# Fitting a nanobody to a helix-turn-helix protein

An arginine sits at the end of a helix, offering a partner a positive charge, hydrogen-bond donors and a long flank to lean on. It belongs to our target, a DNA binding HTH domain-containing protein, and our binder is a 119-residue nanobody. Every structure here, and every verdict on whether binding rises, falls or holds, is computed rather than measured.

Target sequence: MAEQNLNGRLYQIVDELVCRGVTLEQARREFERQFIVASLKSNRGNFCRSARSLGVHRNTLRNKVSDLGIGAEDYDLPGRRQPRRRGRPVNGAAVPEAPTS

Starting nanobody: QVQLVESGGGLVQAGGTLKLSCAASGSGFLIFIMAWYRQAPGKQRELVASIRSNGRTDYADSVKGRFTISKDNAENTLYLRMNSLKPEDTAVYYCKAEALRLGKELDYWGQGTQVTVSS

Predicted starting complex, target first:
């Protein structure tokens, strides 16, 4: 089995990209694209939350998404809206809240 | 999705020259190899030439010294300059792009352009 720690996997990916003749700029853009898509998926497409977790302003994130060719289909589920955050009732019982967009 | 549109084919006499073009369109893809393939009637499709993003090229032995592959990164266009054409170069020429997107390896093909070399 290949080594499973994060650094070993990153090393293998980088080595393969170099061997395939990928340029540094191409590798930078593809990594950034995938990082942003993963954050948007994790945050169910919420740009404000994704920008916060990525350490950038939401306008910066919006510009990067456009520049990197990321479409909603890359991070959103077809035909579904983002679920609301599950809420907790004021009276101390946990109750799921309906999703909001 | 990458779309590839070839042009520049046609009829030419032996010894002649043609320049094929392949315009690539699409965003959000990392295209790391572009290539020309050809298929003569009754034969399997074969690699003619390839070019990597870092500029490395590879050629089939049958075309070395006669064909030159190049790419215009600003216009995202692949070229094949074919000199000293021979009747055995007659084929449909296809553009191929090998790409990465979001953890997937993807191949894209054009529709092809006919090259006919008469003796």

Numbering is sequential along each chain, with no antibody scheme, and that arginine is target Arg20. Each round is compared with the running best, initially the starting design.

## Round 1: Phe32→Trp and Leu102→Val

Problem: Binder Phe32, in CDR1, rests on target Arg20. Binder Leu102, in CDR3, lies against target Arg33, Gln34, Val37 and Asp74, while its backbone hydrogen-bonds to Glu30. Before Phe32→Trp and Leu102→Val go on an order sheet, do they hurt binding?

Solution: Yes, predicted binding suffers. No reliable pose emerges, so contacts cannot tell us which substitution is responsible.

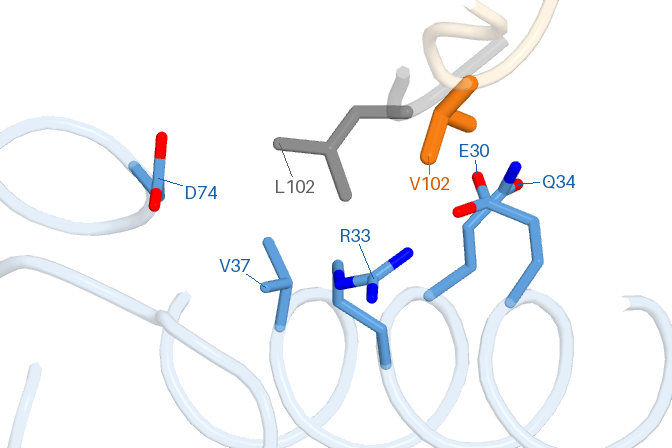
Leu102→Val is laid onto the earlier pose, with the old side chain gray, the new one orange and target residues, including Arg33, Gln34 and Val37, blue. Each close-up shows one of several predicted models, with close polar atoms joined by dashes; the text follows the consensus of the predictions, so the two can differ.

## Round 2: Phe29→Leu and Ser53→Gly

Problem: Binder Phe29, in CDR1, grazes target Arg33, and binder Ser53, in CDR2, hydrogen-bonds to target Gln26. Does the variant with Phe29→Leu and Ser53→Gly lose affinity?

Solution: Yes, computed affinity is lost. The binder cannot be placed with confidence. Losing the serine hydroxyl is a plausible cause, though this pair cannot establish it.

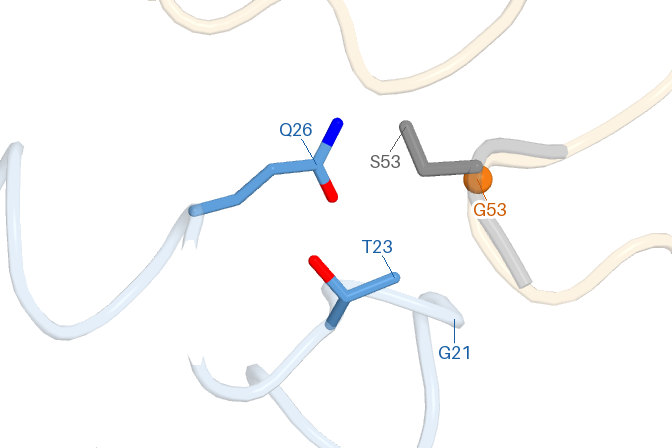
Ser53→Gly is shown with target Gly21, Thr23 and Gln26.

## Round 3: Arg52→Ser

Problem: Binder Arg52, in CDR2, leans on target Arg20 and hydrogen-bonds to its backbone. Is binding better after Arg52→Ser, or not?

Solution: Not better; it is predicted to be about unchanged, and Arg52 stays. Serine only brushes target Arg20 and Gly21, but binder Arg56 gains a hydrogen bond to the backbone of target Cys19, which may compensate.

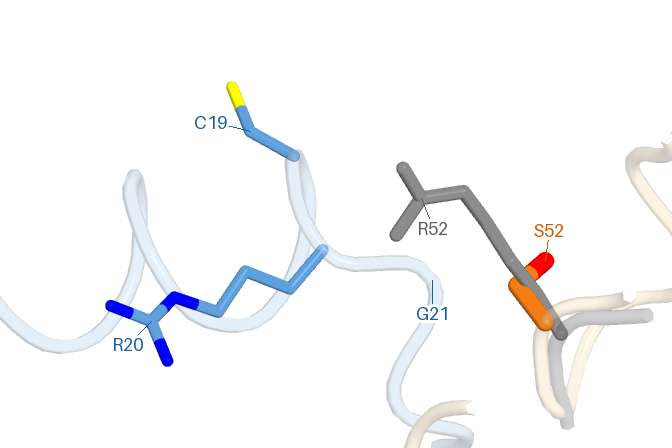
Arg52→Ser is shown with target Cys19, Arg20 and Gly21.

## Round 4: Ser53→Ala and Glu105→Asp

Problem: Binder Ser53 hydrogen-bonds to target Gln26, and Glu105, in CDR3, forms a salt bridge with target Arg20. Do Ser53→Ala and Glu105→Asp help or hurt?

Solution: They hurt predicted binding, and no dependable pose results. Alanine lacks the hydroxyl and aspartate has a shorter reach, so either polar contact could be at stake.

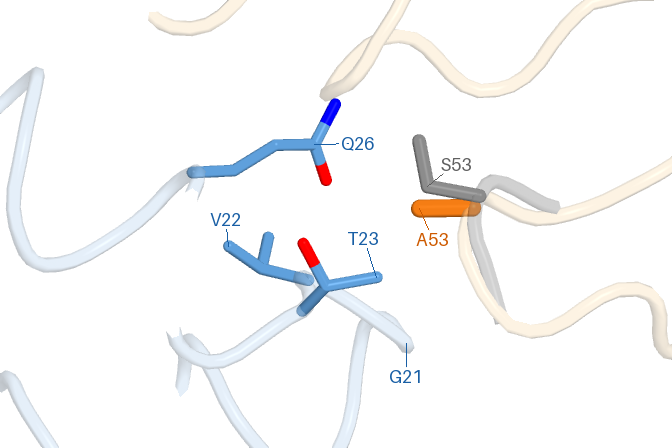
Ser53→Ala is laid onto the earlier pose beside target Gly21, Val22, Thr23 and Gln26.

## Round 5: Leu102→Val

Problem: Binder Leu102 nestles among target Arg33, Gln34, Val37 and Asp74. Compared with the running best, does Leu102→Val alone improve binding?

Solution: No, modelled binding declines, and the pose is uncertain. Valine is also hydrophobic, but it is shorter and branches nearer the backbone, so it probably cannot fill the same space.

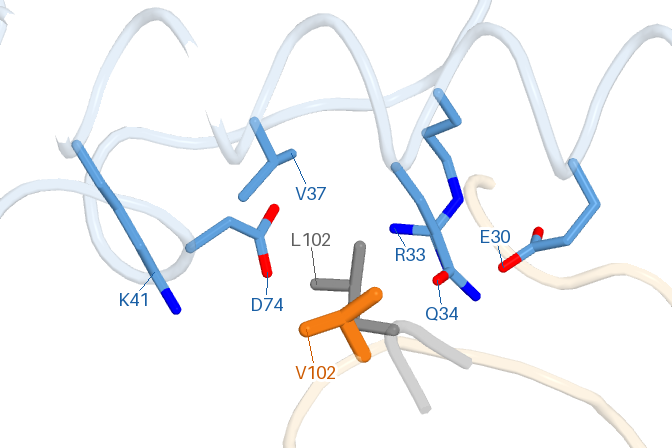
Leu102→Val is shown with target Glu30, Arg33, Gln34, Val37, Lys41 and Asp74.

## Round 6: Glu105→Tyr

Problem: Binder Glu105 pairs its charge with target Arg20. Does Glu105→Tyr make the nanobody less effective at binding?

Solution: No, it is predicted to be more effective, and becomes the running best. Tyrosine lies along target Arg20 and hydrogen-bonds to both it and Glu16, while binder Leu100 gains contact with target Glu30. A neutral ring with a hydroxyl may suit this mixed-charge patch better than an acid does.

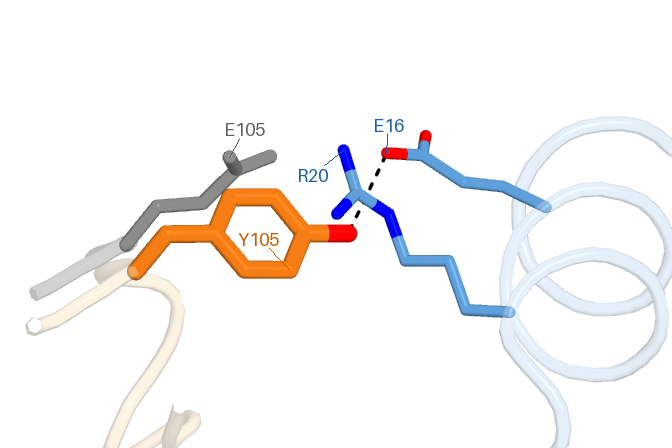
Glu105→Tyr is shown with target Glu16 and Arg20.

## Round 7: Arg101→Tyr

Problem: Binder Arg101, in CDR3, makes a salt bridge with target Asp74 and a hydrogen bond to the backbone of target Gly69. Before Arg101→Tyr is ordered, tell me: does it hurt binding?

Solution: Yes, computed binding suffers. Tyrosine hydrogen-bonds to Asp74, but the charge pairing and the Gly69 bond are gone, apparently a poor trade in this design.

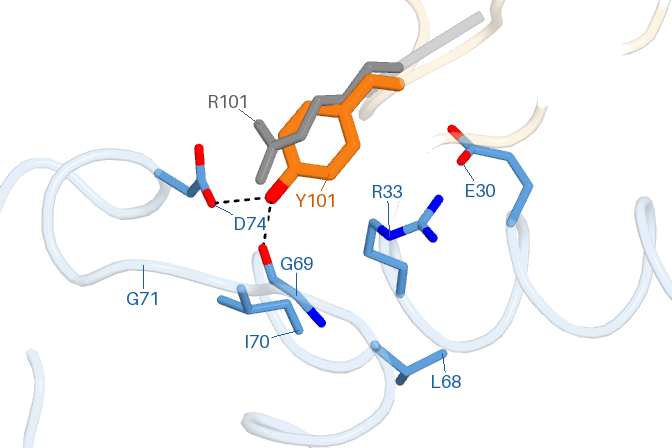
Arg101→Tyr is shown with target residues including Arg33, Gly69 and Asp74.

## Round 8: Tyr105→His

Problem: Binder Tyr105 hydrogen-bonds to target Glu16 and Arg20 and rests against the latter. Does the Tyr105→His variant lose affinity?

Solution: Yes, the predicted loss is large, and no trustworthy pose remains. Histidine is aromatic and polar too, but may be too short to span both partners.

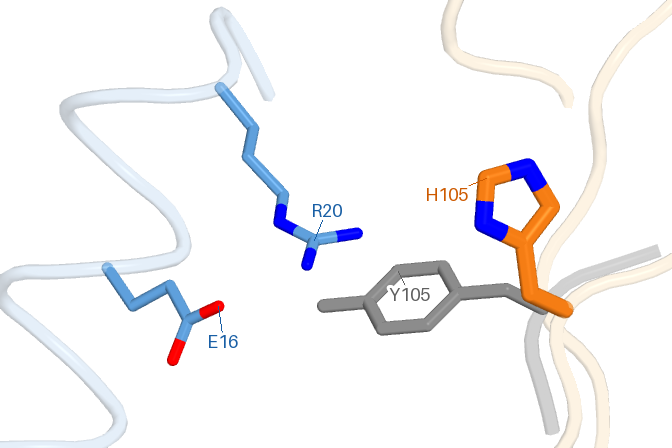
Tyr105→His is shown with target Glu16 and Arg20.

## Round 9: Leu30→Ile

Problem: Binder Leu30, in CDR1, sits against target Val22, Gln26 and Glu30. Is binding better after Leu30→Ile, or not?

Solution: Better, yes, by prediction, and Ile30 is carried forward. Of those contacts it keeps only Gln26, and binder Arg101 now lies near the like charge of target Arg33. The contacts do not explain the gain.

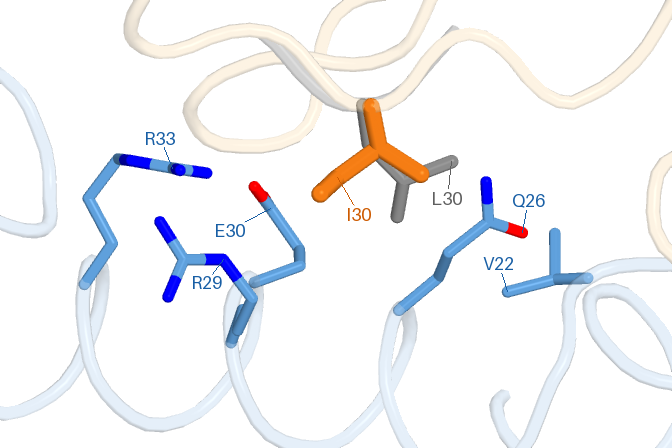
Leu30→Ile is shown with target Val22, Gln26, Arg29, Glu30 and Arg33.

## Round 10: Phe29→Leu and Asn54→Glu

Problem: Binder Phe29 skims target Arg33. Asn54, in CDR2, rests on target Gly21, their backbones joined by a hydrogen bond. Do Phe29→Leu and Asn54→Glu help or hurt?

Solution: Neither; expected binding is about the same, and the running best stands. Both new residues repeat the old contacts, perhaps because a glancing touch and a backbone bond ask little of a side chain.

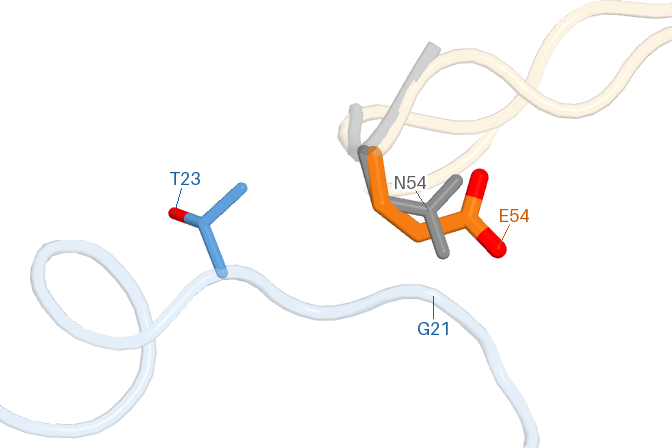
Asn54→Glu is shown with target Gly21 and Thr23.

## Round 11: Arg101→Tyr

Problem: With Ile30 in place, binder Arg101 still bonds to target Asp74 and Gly69, but sits close to positively charged target Arg33. Compared with this running best, does Arg101→Tyr improve binding?

Solution: No, predicted binding declines. Tyrosine hydrogen-bonds to Asp74 and the Gly69 backbone, and presses against Arg33 and Asp74. Here, those contacts seem not to repay the lost salt bridge.

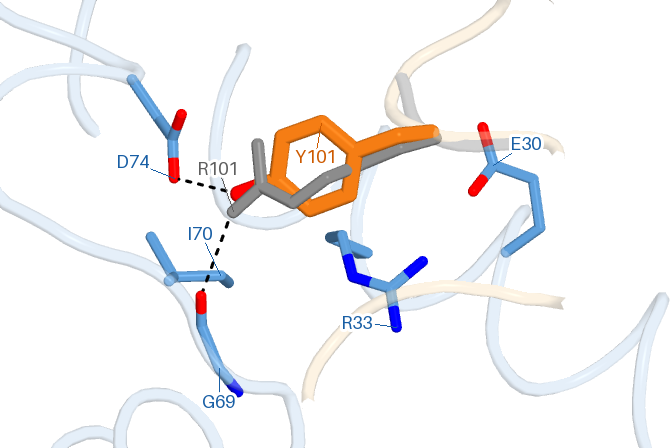
Arg101→Tyr is shown with target Glu30, Arg33, Gly69, Ile70 and Asp74.

## Round 12: Phe29→Pro and Phe32→Tyr

Problem: Binder Phe29 just reaches target Arg33, while binder Phe32 lies on target Arg20 and Val22. Do Phe29→Pro and Phe32→Tyr render the binder less effective?

Solution: No, it is modelled as more effective, and both are kept. Tyr32 retains the packing and adds a hydrogen bond to Arg20. Pro29 still only grazes Arg33, while binder Ile30 gains contact with target Arg29 and Glu30. The new hydroxyl, a stiffer loop or both could be responsible.

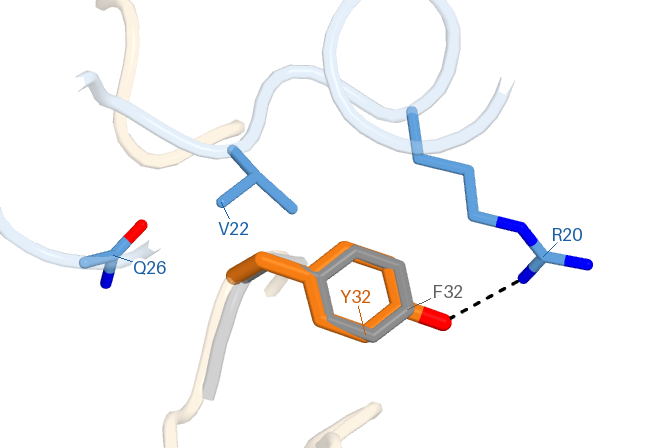
Phe32→Tyr is shown with target Arg20, Val22 and Gln26.

## Round 13: Ser53→Gly

Problem: Binder Ser53 still hydrogen-bonds to target Gln26. Before Ser53→Gly goes on an order sheet by itself, does it hurt binding?

Solution: Yes, binding is expected to suffer. Glycine loses that bond and makes only faint contact with target Gly21 and Thr23. With rounds 2 and 4, this suggests that the hydroxyl matters.

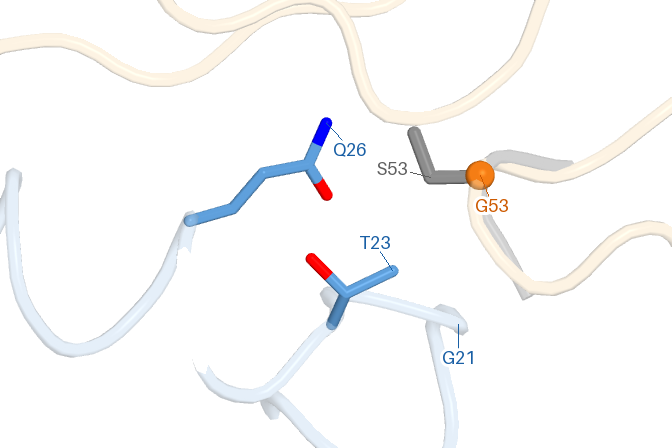
Ser53→Gly is shown beside target Gly21, Thr23 and Gln26.

## Round 14: Ile31→Leu and Arg101→Tyr

Problem: Binder Ile31, in CDR1, hydrogen-bonds through its backbone to target Gln26. Binder Arg101 bonds to target Asp74 and Gly69, and now presses against the like-charged Arg33. Does the variant with Ile31→Leu and Arg101→Tyr lose affinity?

Solution: No, it gains predicted affinity and becomes the running best. Leu31 keeps the backbone bond, and Tyr101 makes the same contacts as in round 11. Relief of charge repulsion may count for more now, or Leu31 may supply the gain. Since Pro29 and Tyr32 have also arrived in the meantime, we cannot assign the credit.

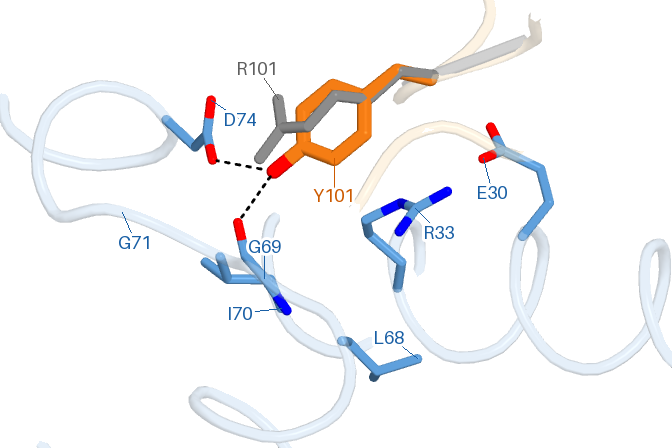
Arg101→Tyr is shown among target residues including Arg33, Gly69 and Asp74.

## Round 15: Gly103→Leu and Tyr105→Lys

Problem: Binder Gly103, in CDR3, makes a backbone hydrogen bond to target Glu30, and binder Tyr105 bridges target Glu16 and Arg20. Is binding better after Gly103→Leu and Tyr105→Lys, or not?

Solution: Not better; computed binding is far worse. Leu103 keeps the bond and leans on Glu30, and the backbone of binder Leu102 gains a bond to target Gln34. But Lys105 loses both hydrogen bonds and scarcely meets Arg20, while binder Ile30, Arg52 and Leu100 lose their packing against target Arg29, Gly21 and Glu30, respectively. Lysine may be repelled by Arg20, and leucine's bulk may shift the binder.

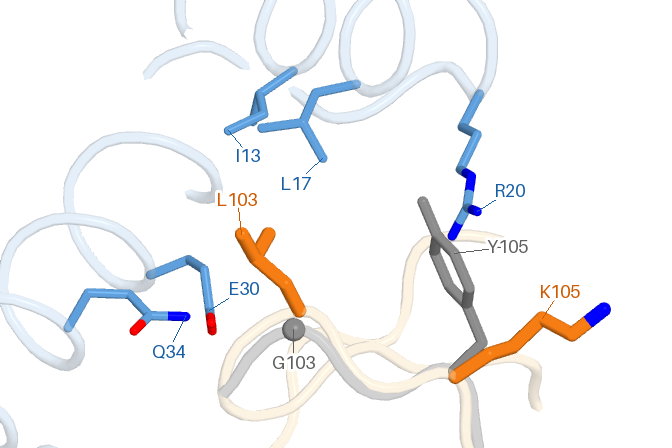
Gly103→Leu and Tyr105→Lys are shown near target Ile13, Leu17, Arg20, Glu30 and Gln34, with the old binder laid onto the new pose.

## Round 16: Leu100→Phe

Problem: Binder Leu100, in CDR3, rests against target Glu30. Does Leu100→Phe help or hurt?

Solution: It hurts predicted binding greatly. Phenylalanine touches target Leu17 and Val22 as well as Glu30, so the contacts alone do not explain the loss. The rigid ring may crowd a space that suits leucine.

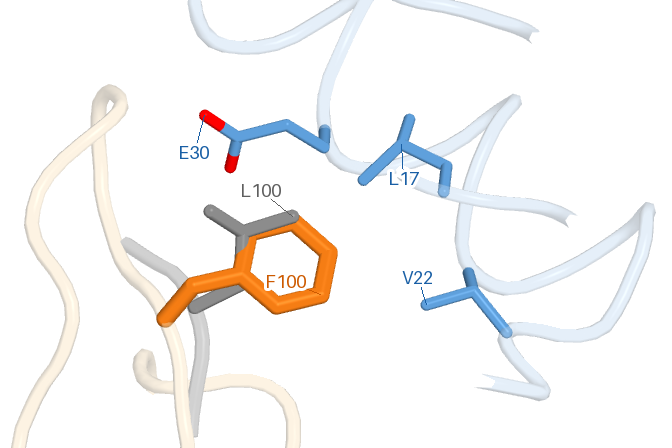
Leu100→Phe is shown with target Leu17, Val22 and Glu30.

## What this target wants from a binder

The best design overall comes from round 14. It carries Phe29→Pro, Leu30→Ile, Ile31→Leu, Phe32→Tyr, Arg101→Tyr and Glu105→Tyr, has a confidently modelled interface, and is predicted to bind far better than the start.

Final nanobody: QVQLVESGGGLVQAGGTLKLSCAASGSGPILYIMAWYRQAPGKQRELVASIRSNGRTDYADSVKGRFTISKDNAENTLYLRMNSLKPEDTAVYYCKAEALYLGKYLDYWGQGTQVTVSS

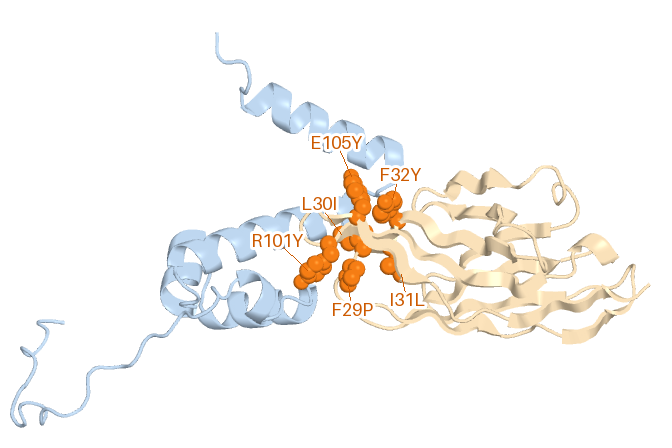
The final complex shows the target in pale blue and the binder in pale orange, with side chains that differ from the start as orange spheres.

Around target Arg20, the predictions favor rings that both pack and hydrogen-bond: tyrosine at binder position 105, which also reaches target Glu16, and probably at 32, where it is tested only in a pair. Along the target helix bearing Gln26 and Glu30, they favor binder Ile30, Leu100 and Leu102 for packing, and the Ser53 hydroxyl for bonding to Gln26. Backbone hydrogen bonds from binder positions 28, 31, 54, 102 and 103 complete the fit.

Binder position 101 prefers a side chain that bonds to target Asp74, with the choice of arginine or tyrosine apparently depending on the accompanying CDR1 residues. Binder positions 29, 52 and 54 look more tolerant.

The predictions argue against removing the hydroxyl at 53, shortening Leu102 to valine, enlarging Leu100 to phenylalanine, placing histidine at 105, or combining lysine there with leucine at 103.